Client: The target is the uncharacterized Saccharomyces cerevisiae protein YML108W: SKSNTYRMLVLLEDDTKINKEDEKFLKGKPGKMHEFVDELILPFNVDELDELNTWFDKFDAEICIPNEGHIKYEISSDGLIVLMLDKEIEEVVEKVKKFVEENN

The starting antibody Fv, numbered sequentially along each chain, is: VH: EVQLVESGAEVKKPGSSVKVSCKASGDSSNIGLVSWVRQAPGQGLEWMGGILALFRTTNYAQKFQGRVTITADESTSTAYMELSSLRSEDTAVYYCAREILYFENRRDYQIYLDVWGQGTTVTVSS VL: QSALTQPASVSGSLGQSVTISCTGSSSDIRRGFYVSWYQQHPGKAPNLMIYDTNRASGVSNRFSGSKSGNTASLTISGLQAEDEADYYCSSTLKDNRLVFGGGTKLTVL

Predicted starting complex, target first:
Amino acid sequence: SKSNTYRMLVLLEDDTKINKEDEKFLKGKPGKMHEFVDELILPFNVDELDELNTWFDKFDAEICIPNEGHIKYEISSDGLIVLMLDKEIEEVVEKVKKFVEENN
Amino acid sequence: EVQLVESGAEVKKPGSSVKVSCKASGDSSNIGLVSWVRQAPGQGLEWMGGILALFRTTNYAQKFQGRVTITADESTSTAYMELSSLRSEDTAVYYCAREILYFENRRDYQIYLDVWGQGTTVTVSS
Amino acid sequence: QSALTQPASVSGSLGQSVTISCTGSSSDIRRGFYVSWYQQHPGKAPNLMIYDTNRASGVSNRFSGSKSGNTASLTISGLQAEDEADYYCSSTLKDNRLVFGGGTKLTVL
């Protein structure tokens, strides 16, 4: 439960939400609404950059490339990865969770 | 919350070098994604380069290639920018800024700069 | 010379709307033309306002970003005195280098 561990926030596009009055709670997310789906704890700390690079190469090959055009993500040095899935690949959420579990 | 604190103002002679530091504070000790941007008096913002230590890559603007070196010391959460062979036109405020990398695919990323240091004034006078 | 072109200045009256444009050279910019916008008051560090078409954390909904083709636009509605500042667009080019536009000085009349 150490706060310095990398975390991945999984967000799913939700076209059905149009309420702009919650902007202060969404903190600058894209104009399309995204639903928070899960937070996944990754098996390395913020200072384990070699582990991050190796893990991410595999993640890219197994998840991102097969779904090119439907996945976007942001990486920050404070240990946060924000993974944004469009609505066409909702089933990939479970693949992401399984990938993190199997590569833990 | 992340803050970037830069080293103090510098006065330098032409031909010398300057090394500006940028220390990250907050819950994270990682300083692996930082850009350096300068602004000469009365002028616009000019990107000098950035370090993507998470991907073992350092990119420099072509104008500064060969004169600038950007490094990071993860043990102290500090990034550095060293500019050599200083000229009077290098007089500027030098900012560090945290990069957020946005990817639509592995090859193509966009950089935006969400947290900025307070700026370091470097004056080069002859 | 610059890969990103902005007008040198724009002006508007209190309560009105203004739009600042940022046009990218097709030879330098990536498909999709992702642009970020920064506000800078005199003597201060820049602040991120918009990334692509999204507002950064804490930014008023009076600020919005849009794009069409090789042109991105920052629109500021309901102009207030504190909006008077310099505004810069930026983008990561095909060669993975970040560039800024020349900046636009907004004057509130």

Consultant: Every structure here is modeled, so each binding effect is a prediction, not a measurement.

Client: Take HC F55->S + LC N54->P. Heavy-chain (HC) F55 grazes target N53, and light-chain (LC) N54 rests on target K29. Is this a predicted gain or loss?

Consultant: Seemingly a loss. No reliable pose emerges to explain why. From here, residues without HC or LC are the target's.

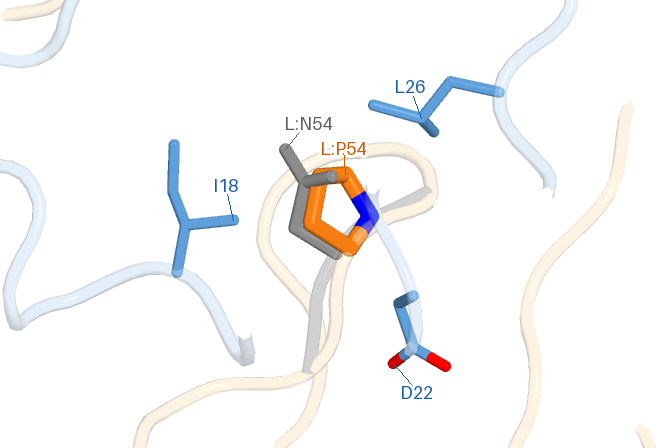
LC N54->P, with the old binder overlaid on the new pose, has its old side chain gray, its new one orange, and target I18, D22 and L26 blue. Here and below, any dashes link polar atoms that lie close in one sampled model; the text counts only contacts that most of the models share.

Client: HC A53 grazes L49, and HC L54 contacts L52 and N53. Is HC A53->F + HC L54->V expected to keep, gain or lose binding?

Consultant: Likely to keep it. Phenylalanine meets L49 and S77, and valine adds I75, but the pose shifts and HC R98 loses its D78 salt bridge, perhaps canceling any benefit.

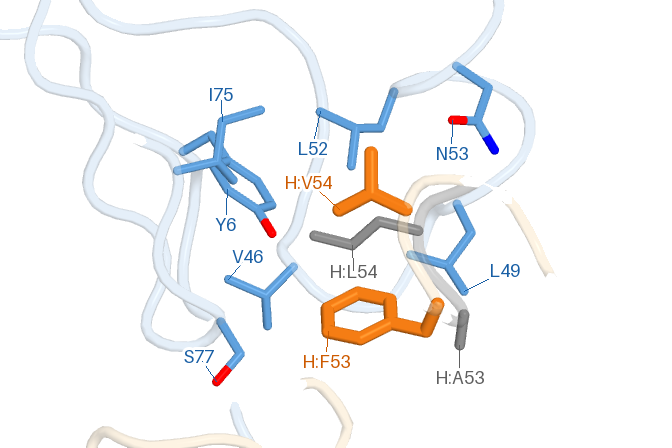
HC A53->F + HC L54->V are shown with L49, L52, I75 and S77.

Client: HC R98 pairs with D78, and HC F103 lies against Y73 and I75. After HC R98->Q + HC F103->I, is modeled binding more or less avid?

Consultant: Apparently neither. Glutamine hydrogen-bonds to S77. Isoleucine keeps both contacts and the backbone bond to Y73, suggesting the ring is dispensable.

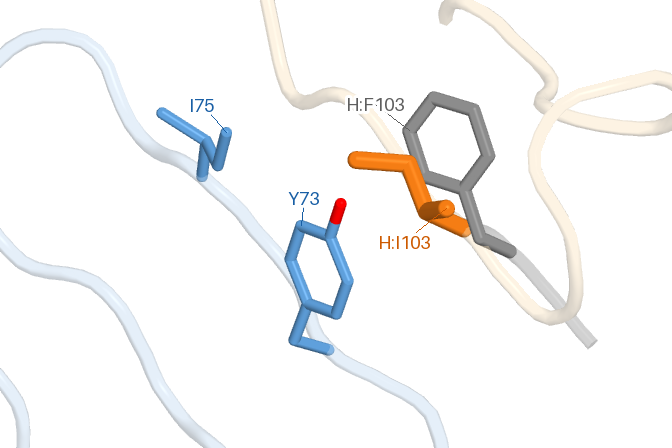
HC F103->I is shown with Y73 and I75.

Client: HC L54 contacts L52 and N53, and HC I100 touches E74 and S76. Does HC L54->T + HC I100->H diminish predicted binding?

Consultant: Yes, it does. Making two hydrophobic residues more polar may hurt, but without a dependable pose that is conjecture.

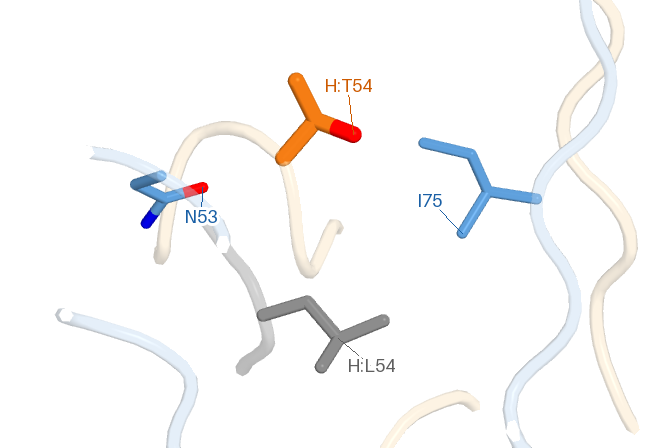
HC L54->T is shown with N53 and I75, the old binder overlaid.

Client: HC F103 sits against Y73 and I75, and LC Y51 brushes E74. Does HC F103->W + LC Y51->R retain less predicted affinity?

Consultant: Yes, less. Tryptophan might be too bulky, though the pose is uncertain and either change could be responsible.

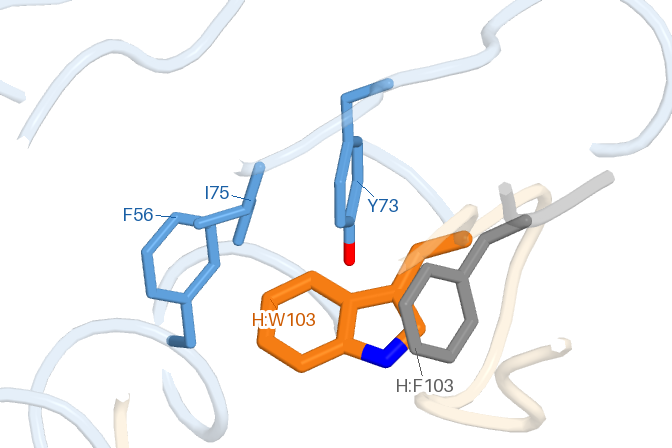
HC F103->W is shown with F56, Y73 and I75.

Client: HC N30 hydrogen-bonds to V46 and S77, and HC N105 touches E68. Is HC N30->Y + HC N105->Y a predicted gain or loss?

Consultant: Seemingly a wash. Neither tyrosine can be placed with confidence.

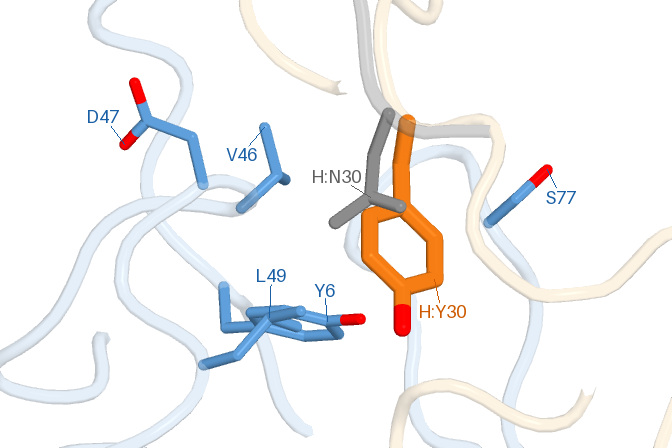
HC N30->Y is shown with V46, L49 and S77.

Client: HC R107 salt-bridges E68, and HC Y112 hydrogen-bonds to E74. What is expected of HC R107->K + HC Y112->R?

Consultant: Likely a large gain, making this the working design. Lysine has no steady contact, while arginine salt-bridges E74. That charge pairing plausibly drives the gain, though neither change is isolated.

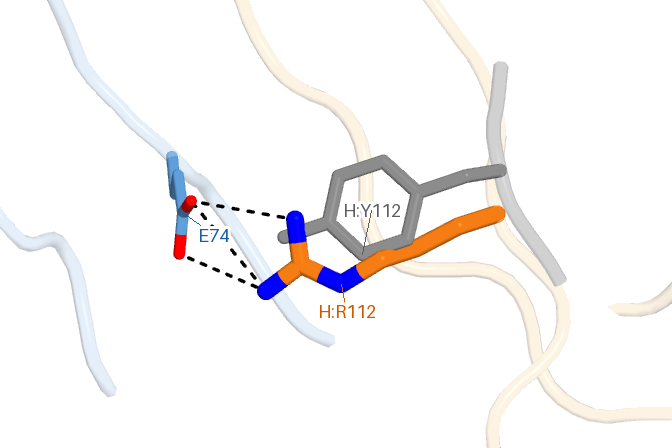
HC Y112->R is shown with E74.

Client: HC S28 now bonds to the S3 backbone, and HC L101 to the I75 backbone. After HC S28->T + HC L101->F, is modeled binding more or less avid?

Consultant: Slightly more, it seems, and both carry forward. Threonine rests on N4 and phenylalanine keeps the backbone bond, which leaves the gain without an obvious cause.

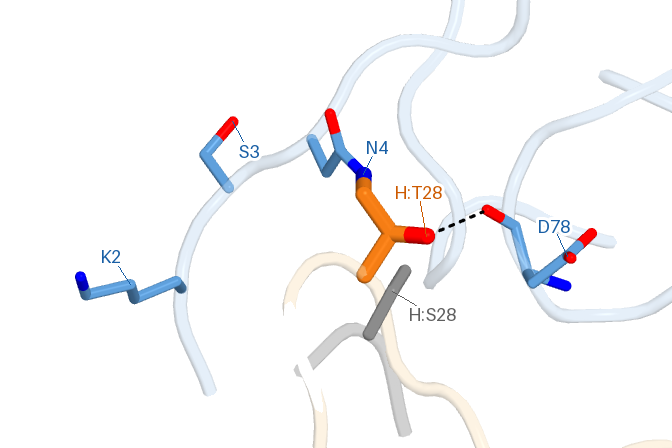
HC S28->T is shown with S3 and N4.

Client: HC S29 brushes S77, and HC E104 brushes I71 and K72. Does HC S29->F + HC E104->Y diminish predicted binding?

Consultant: Yes, it is diminished. Phenylalanine meets S77 and D78, while tyrosine only skims I71. The shifted pose costs HC N30 and HC L33 contacts, possibly outweighing the additions.

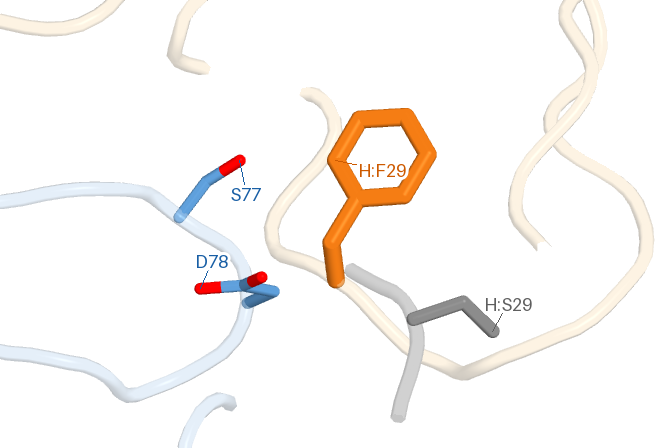
HC S29->F is shown with S77 and D78.

Client: HC L54 lies against L52 and I75, and HC R112 pairs with E74. Does HC L54->F + HC R112->Y retain less predicted affinity than the working design?

Consultant: Yes, far less. Phenylalanine adds L49, but tyrosine finds no steady partner, again suggesting the E74 salt bridge matters.

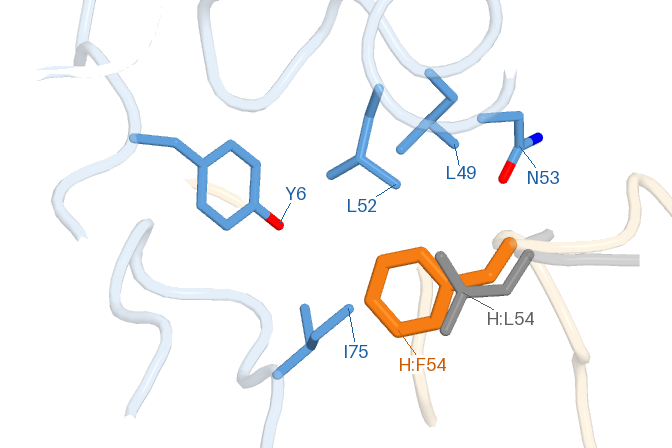
HC L54->F is shown with L49, L52 and I75.

Client: HC N30 bonds to V46 and S77, and HC R106 salt-bridges D57 and touches D60. Is HC N30->H + HC R106->F a predicted gain or loss?

Consultant: Seemingly a large loss. Histidine trades V46 for D47 and L49. Phenylalanine meets F56 and D60, but this acidic patch probably prefers a positive charge.

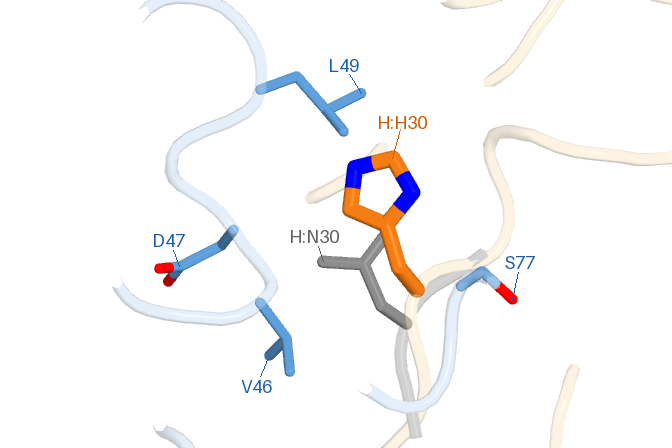
HC N30->H is shown with V46, D47, L49 and S77.

Client: HC R56 salt-bridges D50, and LC T53 grazes P30. Is HC R56->N + LC T53->F expected to keep, gain or lose binding?

Consultant: Likely to keep it, so the working design stays. Asparagine skims D50 and N53, and phenylalanine reaches K29. The lost bridge seems either minor or compensated.

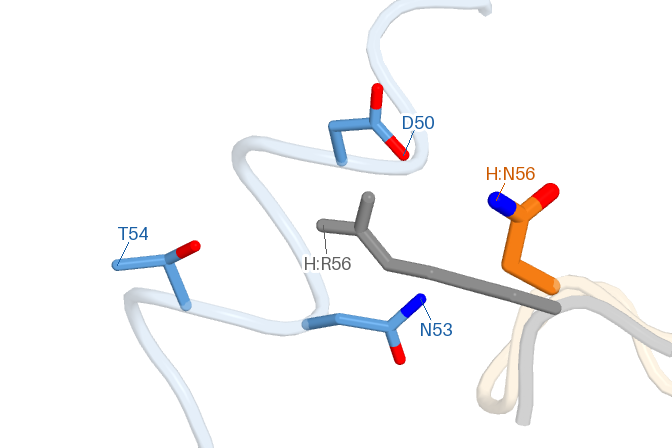
HC R56->N is shown with D50 and N53.

Client: HC S29 brushes S77, HC Y102 contacts K72 and E74, HC E104 skims I71 and K72, and LC G32 has no steady partner. After HC S29->F + HC Y102->T + HC E104->Y + LC G32->S, is modeled binding more or less avid?

Consultant: More avid, it seems, and all four join the working design. Phenylalanine nestles among Y6, V46, S77, D78 and G79. Threonine keeps K72 and E74, tyrosine meets K72, and serine stays free. Two of these changes lost as a pair earlier; perhaps the smaller HC T102 permits a shift that seats the phenylalanine.

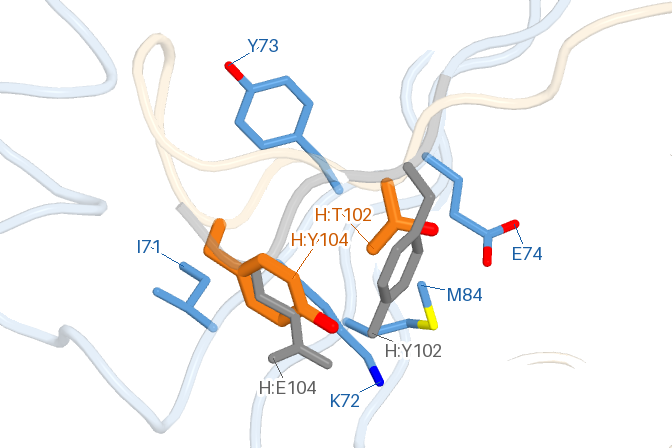
HC Y102->T + HC E104->Y are shown with I71, K72 and E74.

Client: HC F29 occupies that pocket, and HC R106 engages N53, F56, D57 and D60. Does HC F29->H + HC R106->H diminish predicted binding?

Consultant: Yes, greatly. HC H29 gains hydrogen bonds but leaves Y6 and V46, and HC H106 replaces the D57 salt bridge with a hydrogen bond. Such bonds apparently substitute poorly for hydrophobic packing and charge pairing.

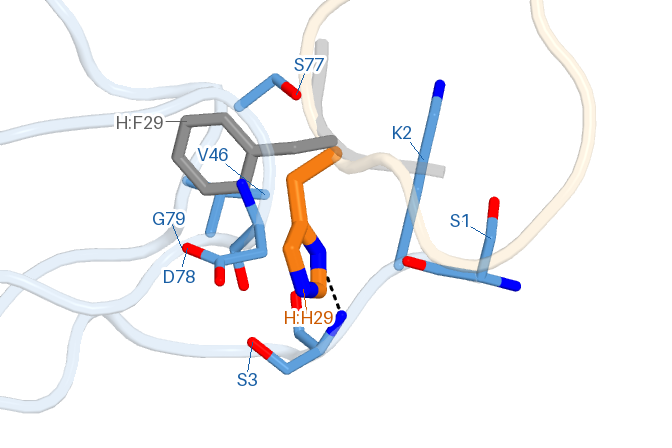
HC F29->H is shown with S1, S3, S77 and D78.

Client: HC N30 now just grazes V46, and HC Y104 rests on K72. Does HC N30->Y + HC Y104->L retain less predicted affinity?

Consultant: No, about the same, and neither is kept. Tyrosine meets L49 and S77, while leucine skims C64, I71 and K72. Both positions seem somewhat tolerant.

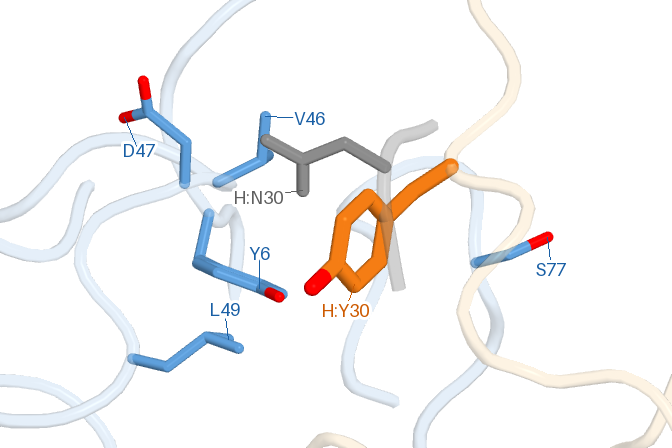
HC N30->Y is shown with V46, L49 and S77.

Client: HC R56 brushes L49 and D50, and HC Y104 contacts K72. Is HC R56->I + HC Y104->R a predicted gain or loss?

Consultant: Seemingly a large loss. The binder adopts a different pose, with isoleucine on N53 and arginine on E23 and E74. Repulsion between arginine and K72 may contribute.

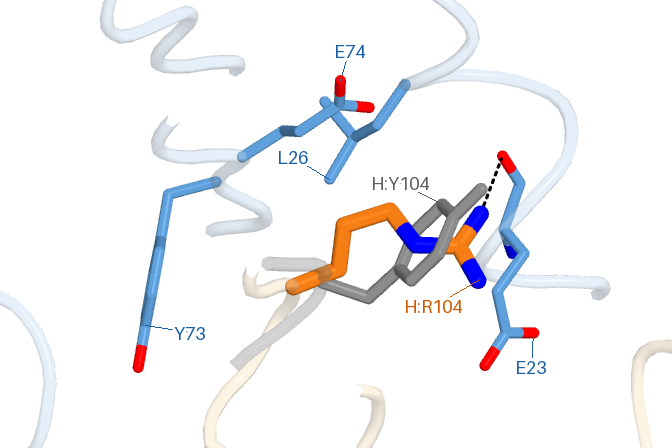
HC Y104->R is shown with E23 and E74, the old binder overlaid.

Client: HC F101 bonds to the I75 backbone, and HC T102 contacts K72 and E74. What is expected of HC F101->L + HC T102->Y?

Consultant: Likely much weaker binding. Those contacts persist and tyrosine adds M84, but HC Y104 loses K72. Crowding by the new ring is plausible, though the contacts hardly explain so large a drop.

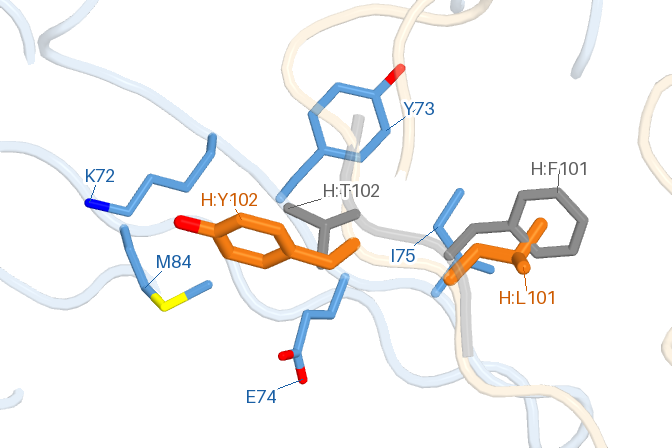
HC F101->L + HC T102->Y are shown with K72, E74, I75 and M84.

Client: Which design is best overall?

Consultant: The candidate combining HC S28->T + HC S29->F + HC L101->F + HC Y102->T + HC E104->Y + HC R107->K + HC Y112->R + LC G32->S. Its interface is confidently modeled, and its predicted binding far exceeds the start's: VH: EVQLVESGAEVKKPGSSVKVSCKASGDTFNIGLVSWVRQAPGQGLEWMGGILALFRTTNYAQKFQGRVTITADESTSTAYMELSSLRSEDTAVYYCAREIFTFYNRKDYQIRLDVWGQGTTVTVSS VL: QSALTQPASVSGSLGQSVTISCTGSSSDIRRSFYVSWYQQHPGKAPNLMIYDTNRASGVSNRFSGSKSGNTASLTISGLQAEDEADYYCSSTLKDNRLVFGGGTKLTVL

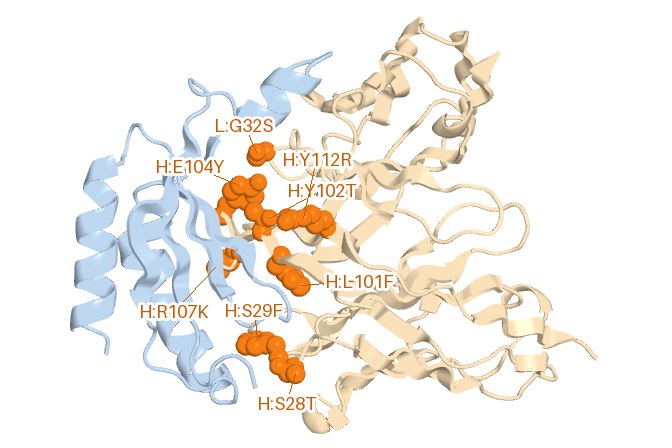
The final complex shows the target pale blue, the binder pale orange and changed side chains as orange spheres.

Client: What does this target want from a binder?

Consultant: The predictions favor arginines at HC 106 and HC 112, facing D57 and E74, and backbone pairing from HC 101 and HC 103 to I75 and Y73. They favor hydrophobic side chains at HC 54 and HC 103 around I75, and phenylalanine at HC 29 against Y6 and V46, when accompanied by a small residue such as threonine at HC 102.

Because changes come in groups, individual credit remains an inference. Still, the predictions argue against removing either arginine, putting histidine at HC 29, enlarging HC 103 to tryptophan, or placing a positive charge at HC 104 beside K72.